The target is a short-chain dehydrogenase from Alphaproteobacteria.

Target sequence: MKTALLLGTTGMLNAAVAHATARVKKAVVVSRNADRFSFGNDLLDVKLTRVAADYDDTAALLAALECHAPFDLALTWIHPRAELLRAALDALVAPGGLLVEVMGSRSILTGPKGEPSIAALRGEALAHQTGFAYAQVVLGFVREGETSRWLNHEEISAAAIAQMEMPLARRIAGTLEPWDERPR

Starting minibinder sequence: MKILPGKVYTASEAIFFSNLVRYVKEAVRELSGKSNEEILEAIFEKYGLDPDNQYLRKVVMWLIRRAR

A model of the two together, with the target as the first chain:
């Protein structure tokens, strides 16, 4: 693999970001504070191209990414509000590449009239593409006896790494059941 | 359909966005003899998009150029 896109993934997905960077020649990291990002590892850091993001300006971000595209591997965690950005980024994934898309637990909720979930819509739309592999990570929670907690950073990264190593249409990190026991 | 940066979108809008790259590729293929501007206008007409949405116009035009 030549080039990776790592968008919205620094912090909670640092181990997955390092894993992706190790597999490519060039890693394009997108975050609000991308200029401050480092693995603290010269072998990985030498591969970084840092792009500062304004997630409210999709056209500007696409323009900044265009000269680095196409991406053989994309690891993304895009806020639900940024649907135009999510959609347009599909055009930047290389033929024969892989898109790993991390989604919050609410991404599996159907609408009140039975409308498909965002996760289902993305899966269905990309199932008709023949250009690249598509793999979802849906972030659940962890049951600990009578209480629940959110996933830690290692658990989140492990699910994303599993998708990079052996892609499936969807992996659920932790559990989504029982829904009413999700942490606050 | 109005599409704004940072806006929370409906399920119908989410269906449209989920398929946007495919729709643009299909339009470029079907209208291969037309200018990029003509293809842009055809997409906006076909999918009922707000012609005054400058953010969406920029992104769709970018997708058209990339698909050609």
């Amino acid at each position: 693999m030549k080039t990776a896109l790592l968008l919205g993934t620094t912090g909670m997905l640092n181990a997955a970001v390092a894993h992706a960077t190790a597999r490519v020649k060039k890693a394009v990291v997108v975050s609000r504070n991308a200029d401050r990002f480092s693995f603290g590892n010269d072998l990985l850091d030498v591969k970084l191209t840092r792009v500062a993001a304004d997630y409210d300006d999709t056209a500007a971000l696409l323009a900044a990414l265009e000269c680095h595209a196409p991406f053989d591997l994309a690891l993304t965690w895009i806020h639900p509000r940024a649907e135009l950005l999510r959609a347009a980024l599909d055009a930047l994934v290389a033929p024969g590449g892989l898109l790993v898309e991390v989604m919050g637990s609410r991404s599996i909720l159907t609408g009140p009239k039975g409308e498909p979930s965002i996760a289902a819509l993305r899966g269905e739309a990309l199932a008709h593409q023949t250009g690249f592999a598509y793999a979802q990570v849906v972030l659940g929670f962890v049951r600990e006896g009578e209480t629940s907690r959110w996933l830690n950073h290692e658990e989140i990264s492990a699910a994303a790494i599993a998708q990079m190593e052996m892609p499936l249409a969807r992996r659920i990190a932790g559990t989504l059941e029982p829904w009413d026991e999700r942490p606050r | 359909m109005k599409i704004l940066p940072g806006k929370v979108y409906t399920a119908s809008e989410a269906i449209f966005f989920s398929n946007l790259v495919r729709y643009v590729k299909e339009a470029v293929r079907e209208l291969s003899g037309k200018s990029n501007e003509e293809i842009l206008e055809a997409i906006f007409e076909k999918y009922g998009l707000d012609p005054d949405n400058q953010y969406l116009r920029k992104v769709v035009m970018w997708l058209i150029r990339r698909a050609r």

All structures and binding outcomes described here are computed predictions, not measurements.

The first mutant carries A to T at position 11, in binder helix 1, where the alanine rests against target E115. The substitution is predicted to tighten the binder's hold, and this mutant becomes the parent sequence. T11 only grazes target E115 and P116, so the contacts do not explain the gain.

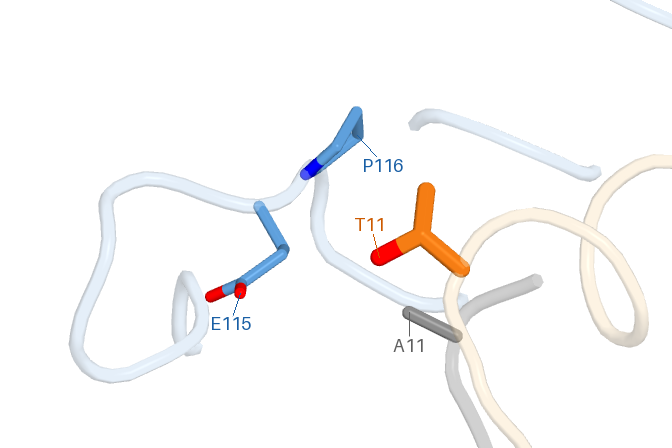
A to T at position 11, with the old side chain in gray, the new one in orange and target E115 and P116 in blue. Only one of the repeated predictions is pictured each time, with dashes for its possible hydrogen bonds; the description keeps to bonds found in a majority of the models.

The next substitution, F to D at position 17, replaces a helix 1 ring that lies against target E83 and L84. Predicted affinity falls sharply, and the parent sequence is kept. The mutant cannot be placed reliably on the target. A likely reason is that aspartate removes nonpolar cover from L84 and brings a negative charge close to E83.

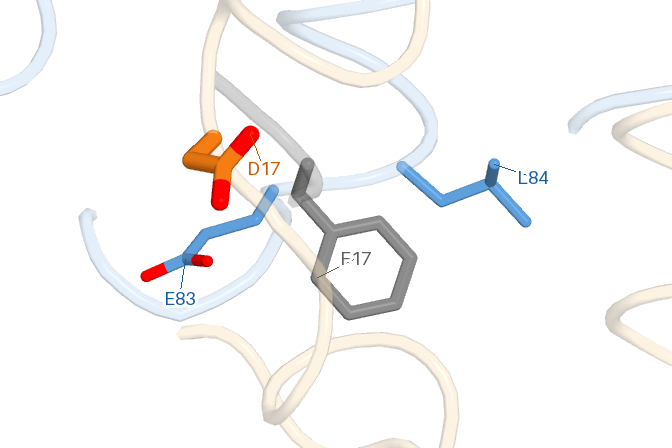
F to D at position 17, overlaid on the parent pose beside target E83 and L84.

In helix 3, V to G at position 59 is combined with R to F at position 66. Binder V59 sits among target T58, A59, L62 and L84, while R66 hydrogen-bonds to the backbone of target A91 and touches L92. Against the parent sequence, computed binding is worse, and the pair is dropped. G59 retains only a marginal contact with L84, and F66 meets target E66, A91 and L92 without the hydrogen bond. Lost packing, the missing bond or glycine's weak helix propensity could each contribute.

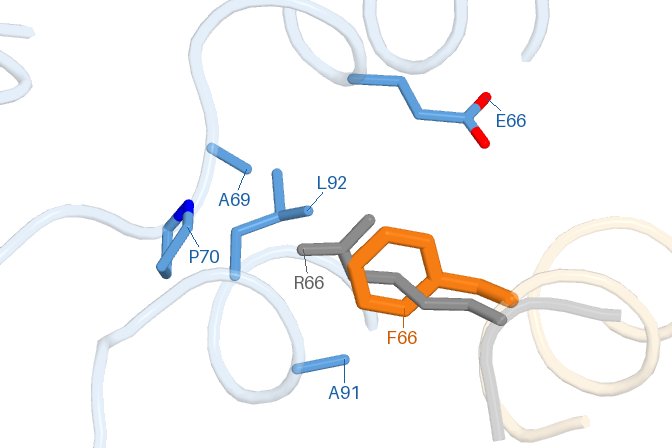
R to F at position 66, with target E66, A69, P70, A91 and L92.

K to L at position 58 alters a helix 3 lysine that lightly brushes target A59. This mutant is expected to bind more weakly than the parent sequence and is not retained. L58 finds no consistent partner, and neighboring binder V59 loses its contact with A59. The site may be too exposed to reward a hydrophobic side chain.

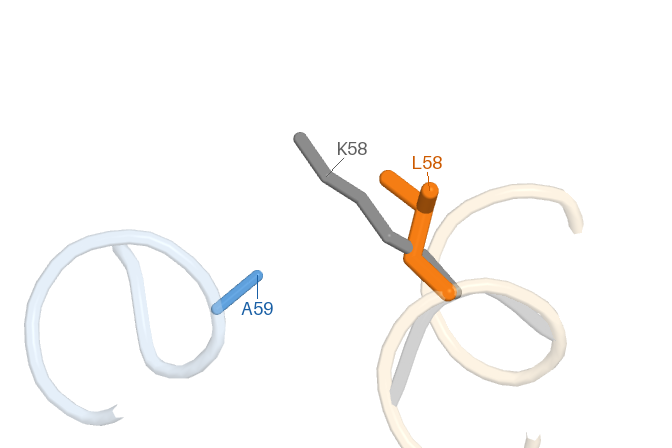
K to L at position 58, with target A59.

K to I at position 2 is paired with L to K at position 63. Binder K2, in a loop, just reaches target D56, and L63 in helix 3 rests on target A88. With both changes made, the parent sequence remains by far the better predicted binder. No reliable binding mode emerges, plausibly because lysine puts a charge in a nonpolar site, although the two effects are not separated.

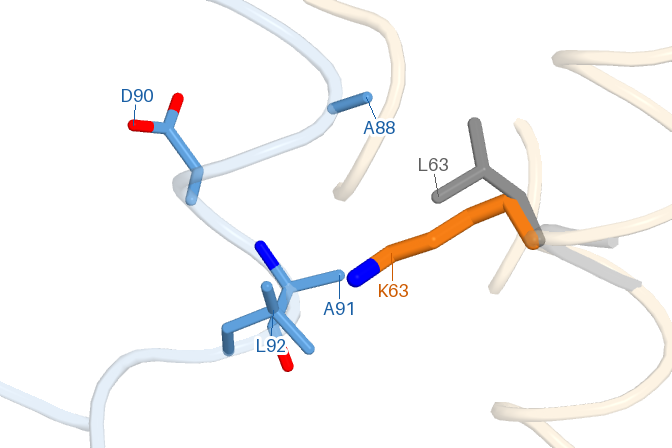
L to K at position 63, overlaid on the parent pose beside target A88, D90, A91 and L92.

Another mutant combines V to M at position 59 with W to N at position 62. Binder V59 contacts target T58, A59, L62 and L84, while W62 lies against target L62, E66 and L92 and hydrogen-bonds to E66. Here, modelled binding gets much worse, and the parent sequence stands. The complex has no well-defined arrangement. Asparagine probably cannot replace the broad indole surface, and methionine may crowd the valine's site.

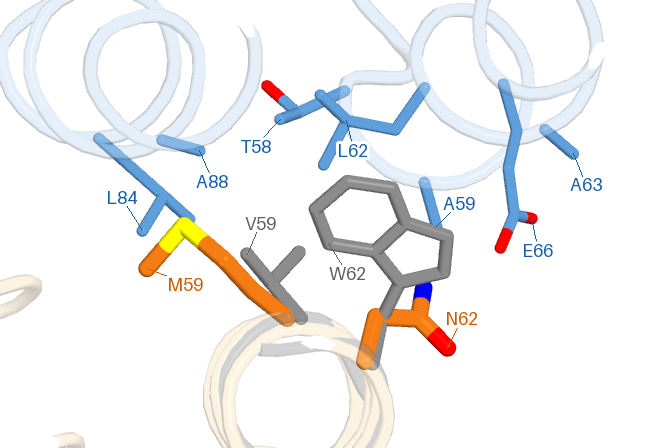
V to M at position 59 and W to N at position 62, overlaid on the parent pose beside target T58, A59, L62, E66 and L84.

K to D at position 7 accompanies L to Y at position 63. The loop lysine skims target R81, and the leucine contacts target A88. The pair leaves the predicted hold far looser and is discarded. With no dependable pose, the cause is uncertain: tyrosine may be too bulky beside A88, or the charge reversal may disturb the loop.

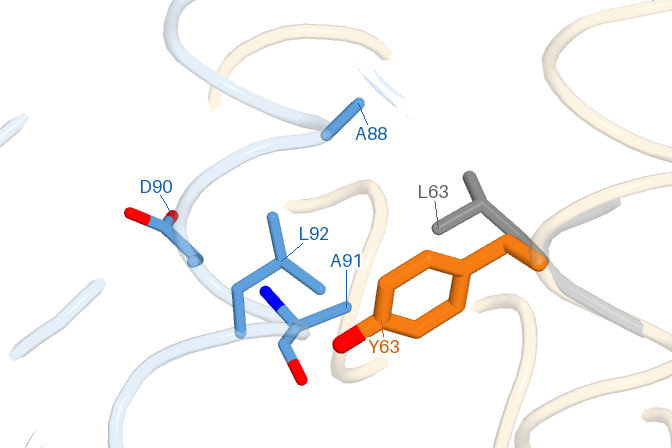
L to Y at position 63, overlaid on the parent pose beside target A88, D90, A91 and L92.

V to E at position 8 is tested with V to P at position 21. Binder V8 is a loop residue in slight contact with target R81, and V21 in helix 1 meets target D90 and A91. Together they greatly lower predicted affinity, and neither is kept. The mutant has no credible placement. Proline lacks a backbone amide hydrogen and may distort helix 1, though E8 could also contribute.

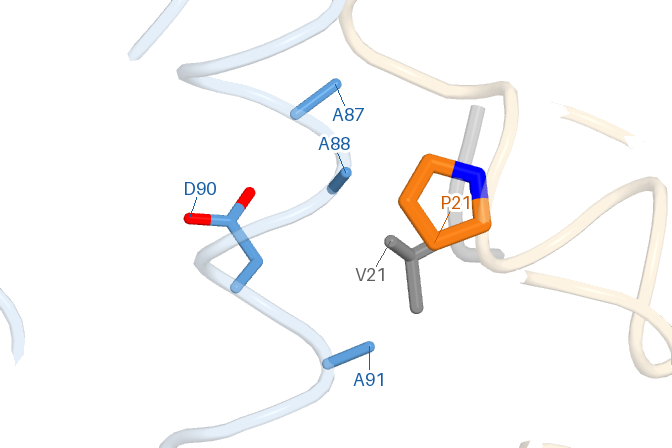
V to P at position 21, with target A87, A88, D90 and A91.

A to L at position 14 enlarges a helix 1 residue that scarcely reaches target E83 and L121. Computed binding is better, and the mutant becomes the parent sequence. L14 settles against target E83 and I118, although binder N19 loses contact with target A125. The longer side chain probably fills space that alanine leaves empty between two target helices.

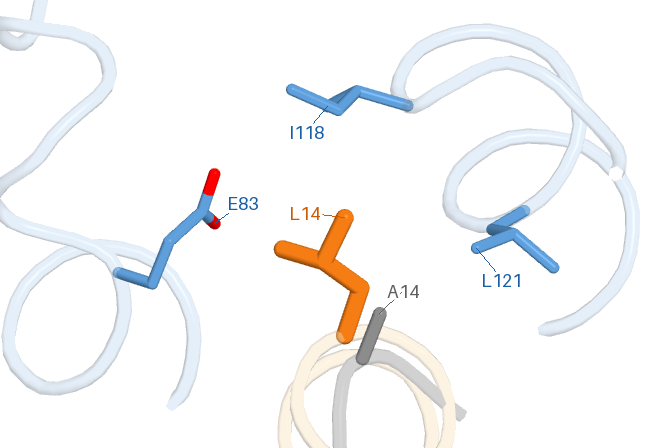
A to L at position 14, with target E83, I118 and L121.

Y to Q at position 9 and F to V at position 17 replace two aromatic residues. The loop tyrosine leans on target E83, and the phenylalanine on target E83, L84 and A87. Binding is expected to be about on par with that of the parent sequence, which is retained. Q9 has no stable contact, while V17 still meets E83 and L84. The pose shifts, so that binder L4 and L20 gain contacts as T11, L14 and I15 lose some, and these changes may offset one another.

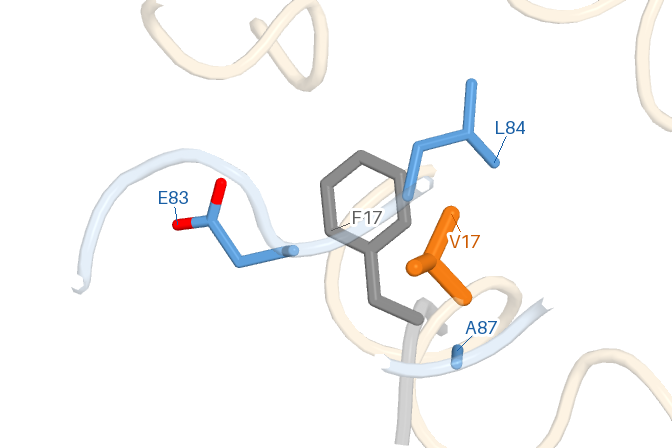
F to V at position 17, with target E83, L84 and A87.

G to D at position 6 is combined with V to H at position 59. The loop glycine grazes target R81, and the valine nestles among target T58, A59, L62 and L84. With these substitutions, the mutant is predicted to fall far short of the parent sequence and is set aside. Its position on the target is unresolved. The larger, more polar histidine may fit the valine's site poorly, but its effect is not isolated.

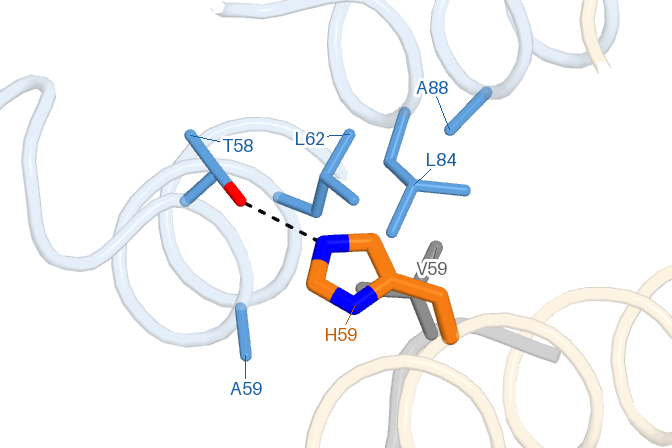
V to H at position 59, with target T58, A59, L62, L84 and A88.

S to Y at position 18 comes with W to F at position 62. Binder S18, in helix 1, touches target L121, while W62 contacts target L62, E66, A91 and L92 and hydrogen-bonds to E66. In this case modelled binding improves, and both substitutions enter the parent sequence. Y18 hydrogen-bonds to target E83 and lies against R86, L121 and R122. F62 keeps L62, E66 and L92 but lacks the hydrogen bond, and binder R66 loses a salt bridge to E66. The tyrosine's reach plausibly outweighs these losses, although neither change is tested alone.

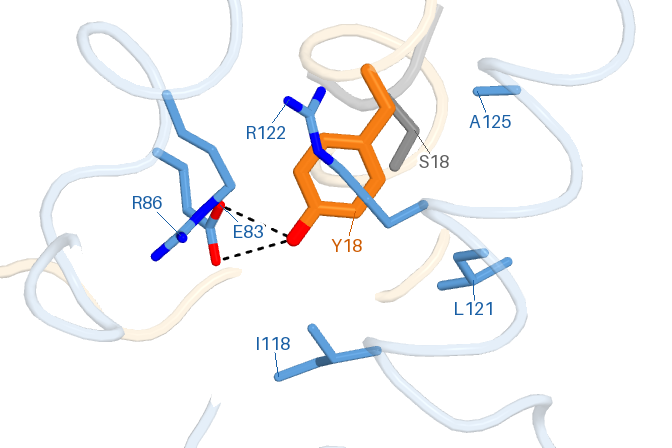
S to Y at position 18, with target E83, R86, I118, L121, R122 and A125.

The next mutant carries F to V at position 17 and F to W at position 62. Binder F17 contacts target E83 and L84, and F62 contacts target L62, E66 and L92. The predicted hold is tighter, making this the parent sequence. V17 touches only E83, while W62 regains target A91 and the hydrogen bond to E66, and the salt bridge from binder R66 returns. These restored polar interactions may explain the gain, but valine could share the credit.

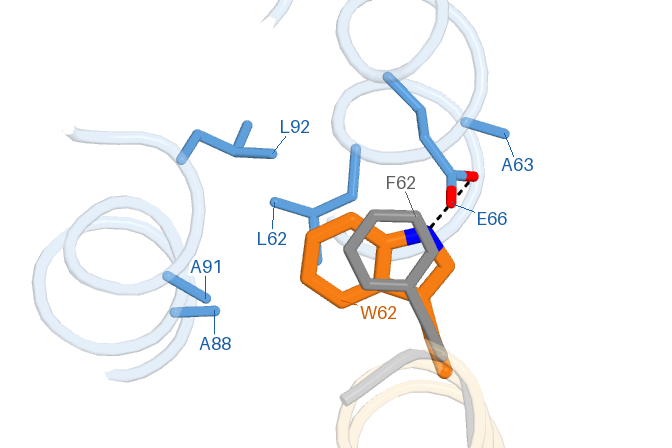
F to W at position 62, with target L62, A63, E66, A88, A91 and L92.

N to W at position 19 is paired with V to N at position 59. Binder N19, in helix 1, touches target A125, and V59 contacts target T58, A59, L62 and L84. Predicted affinity drops steeply, so the parent sequence is unchanged. W19 reaches target E124 and A125. N59 hydrogen-bonds to the backbone of target A59 but loses L62, and binder T11, R22 and L56 also lose contacts. Burying a polar amide may cost more than the bond returns, though the tryptophan could also be responsible.

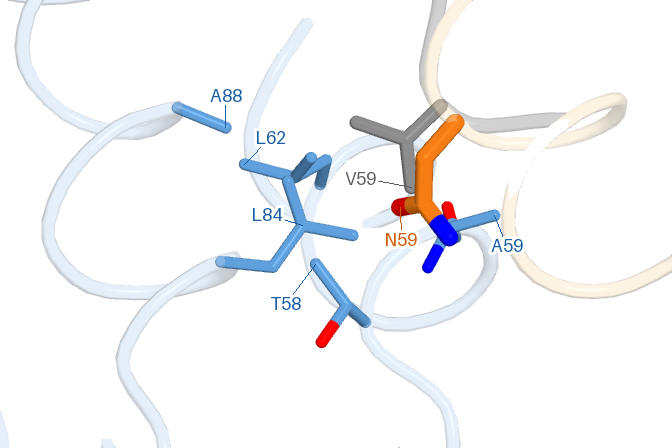
V to N at position 59, with target T58, A59, L62, L84 and A88.

L to W at position 20 replaces a helix 1 leucine in marginal contact with target L84. Relative to the parent sequence, computed binding is worse, and leucine stays. W20 covers target L84, A87 and A88 and hydrogen-bonds to the A87 backbone. Other contacts rearrange, with binder V17, Y18 and L56 losing target E83, I118 and L84, respectively. The large ring may gain its contacts at its neighbors' expense.

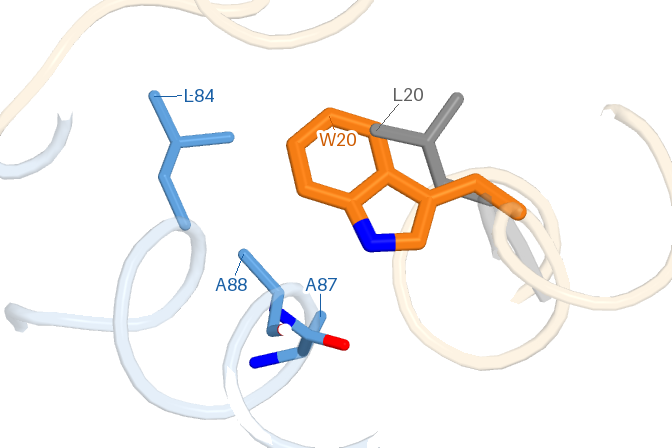
L to W at position 20, with target L84, A87 and A88.

T to E at position 11 changes a residue that now rests on target L121. Expected binding is comparable to that of the parent sequence, and threonine is kept. E11 contacts target E115 and P116 instead. This loop site is probably exposed enough to tolerate neighboring like charges.

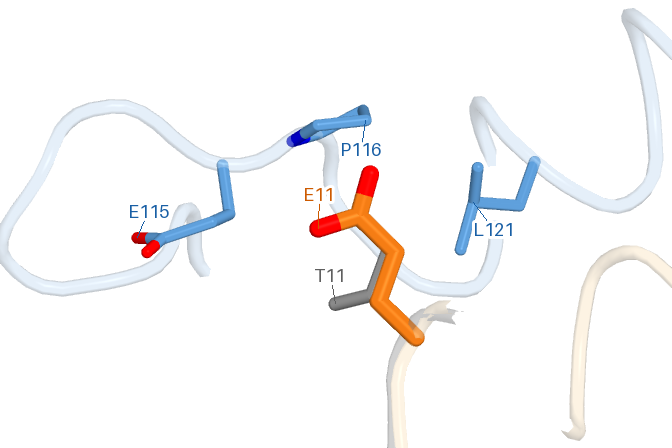
T to E at position 11, with target E115, P116 and L121.

N to M at position 19 and R to H at position 22 alter helix 1 residues that touch target A125 and H128, respectively. With both in place, the mutant is predicted to roughly match the parent sequence and is not adopted. M19 spans A125 and H128, whereas H22 only brushes target H128 and Q129, suggesting an even trade.

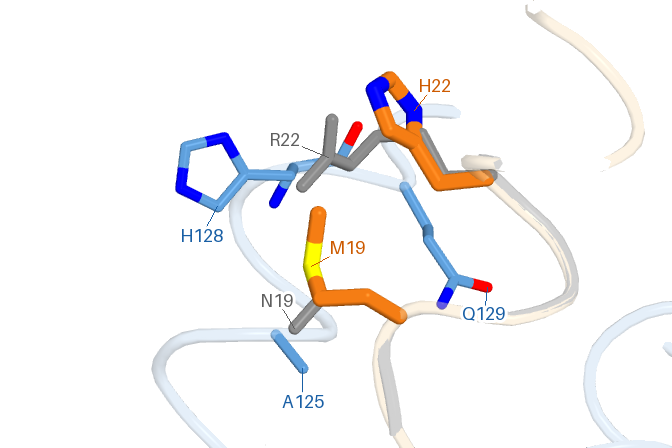
N to M at position 19 and R to H at position 22, with target A125, H128 and Q129.

The best design overall carries A to T at position 11, A to L at position 14, F to V at position 17 and S to Y at position 18. It is predicted to bind far better than the starting sequence, and its interface is modelled with confidence.

Final sequence: MKILPGKVYTTSELIFVYNLVRYVKEAVRELSGKSNEEILEAIFEKYGLDPDNQYLRKVVMWLIRRAR

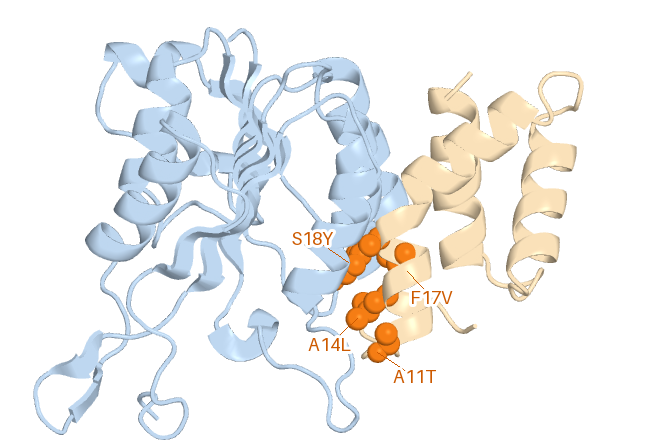
The final complex, with the target in pale blue, the binder in pale orange and side chains that differ from the start as orange spheres.

The predictions favor a binder that engages this target through two helices. On helix 1, they favor threonine over alanine at position 11, with glutamate also tolerated, and leucine at position 14 against target E83 and L121. The best design also has a tyrosine at position 18 that hydrogen-bonds to E83, a nonpolar residue at position 17, and valine at position 21 against target A88 and A91. On helix 3, the favored combination is a compact hydrophobic V59 among target T58, A59, L62 and L84, with W62 and R66 both engaging target E66, A91 and L92.

The predictions disfavor aspartate at binder position 17, tryptophan at position 20 and leucine at position 58. On the less direct evidence of paired substitutions, they also argue against proline at position 21, asparagine at position 62, lysine or tyrosine at position 63, and glycine, methionine, histidine or asparagine at position 59.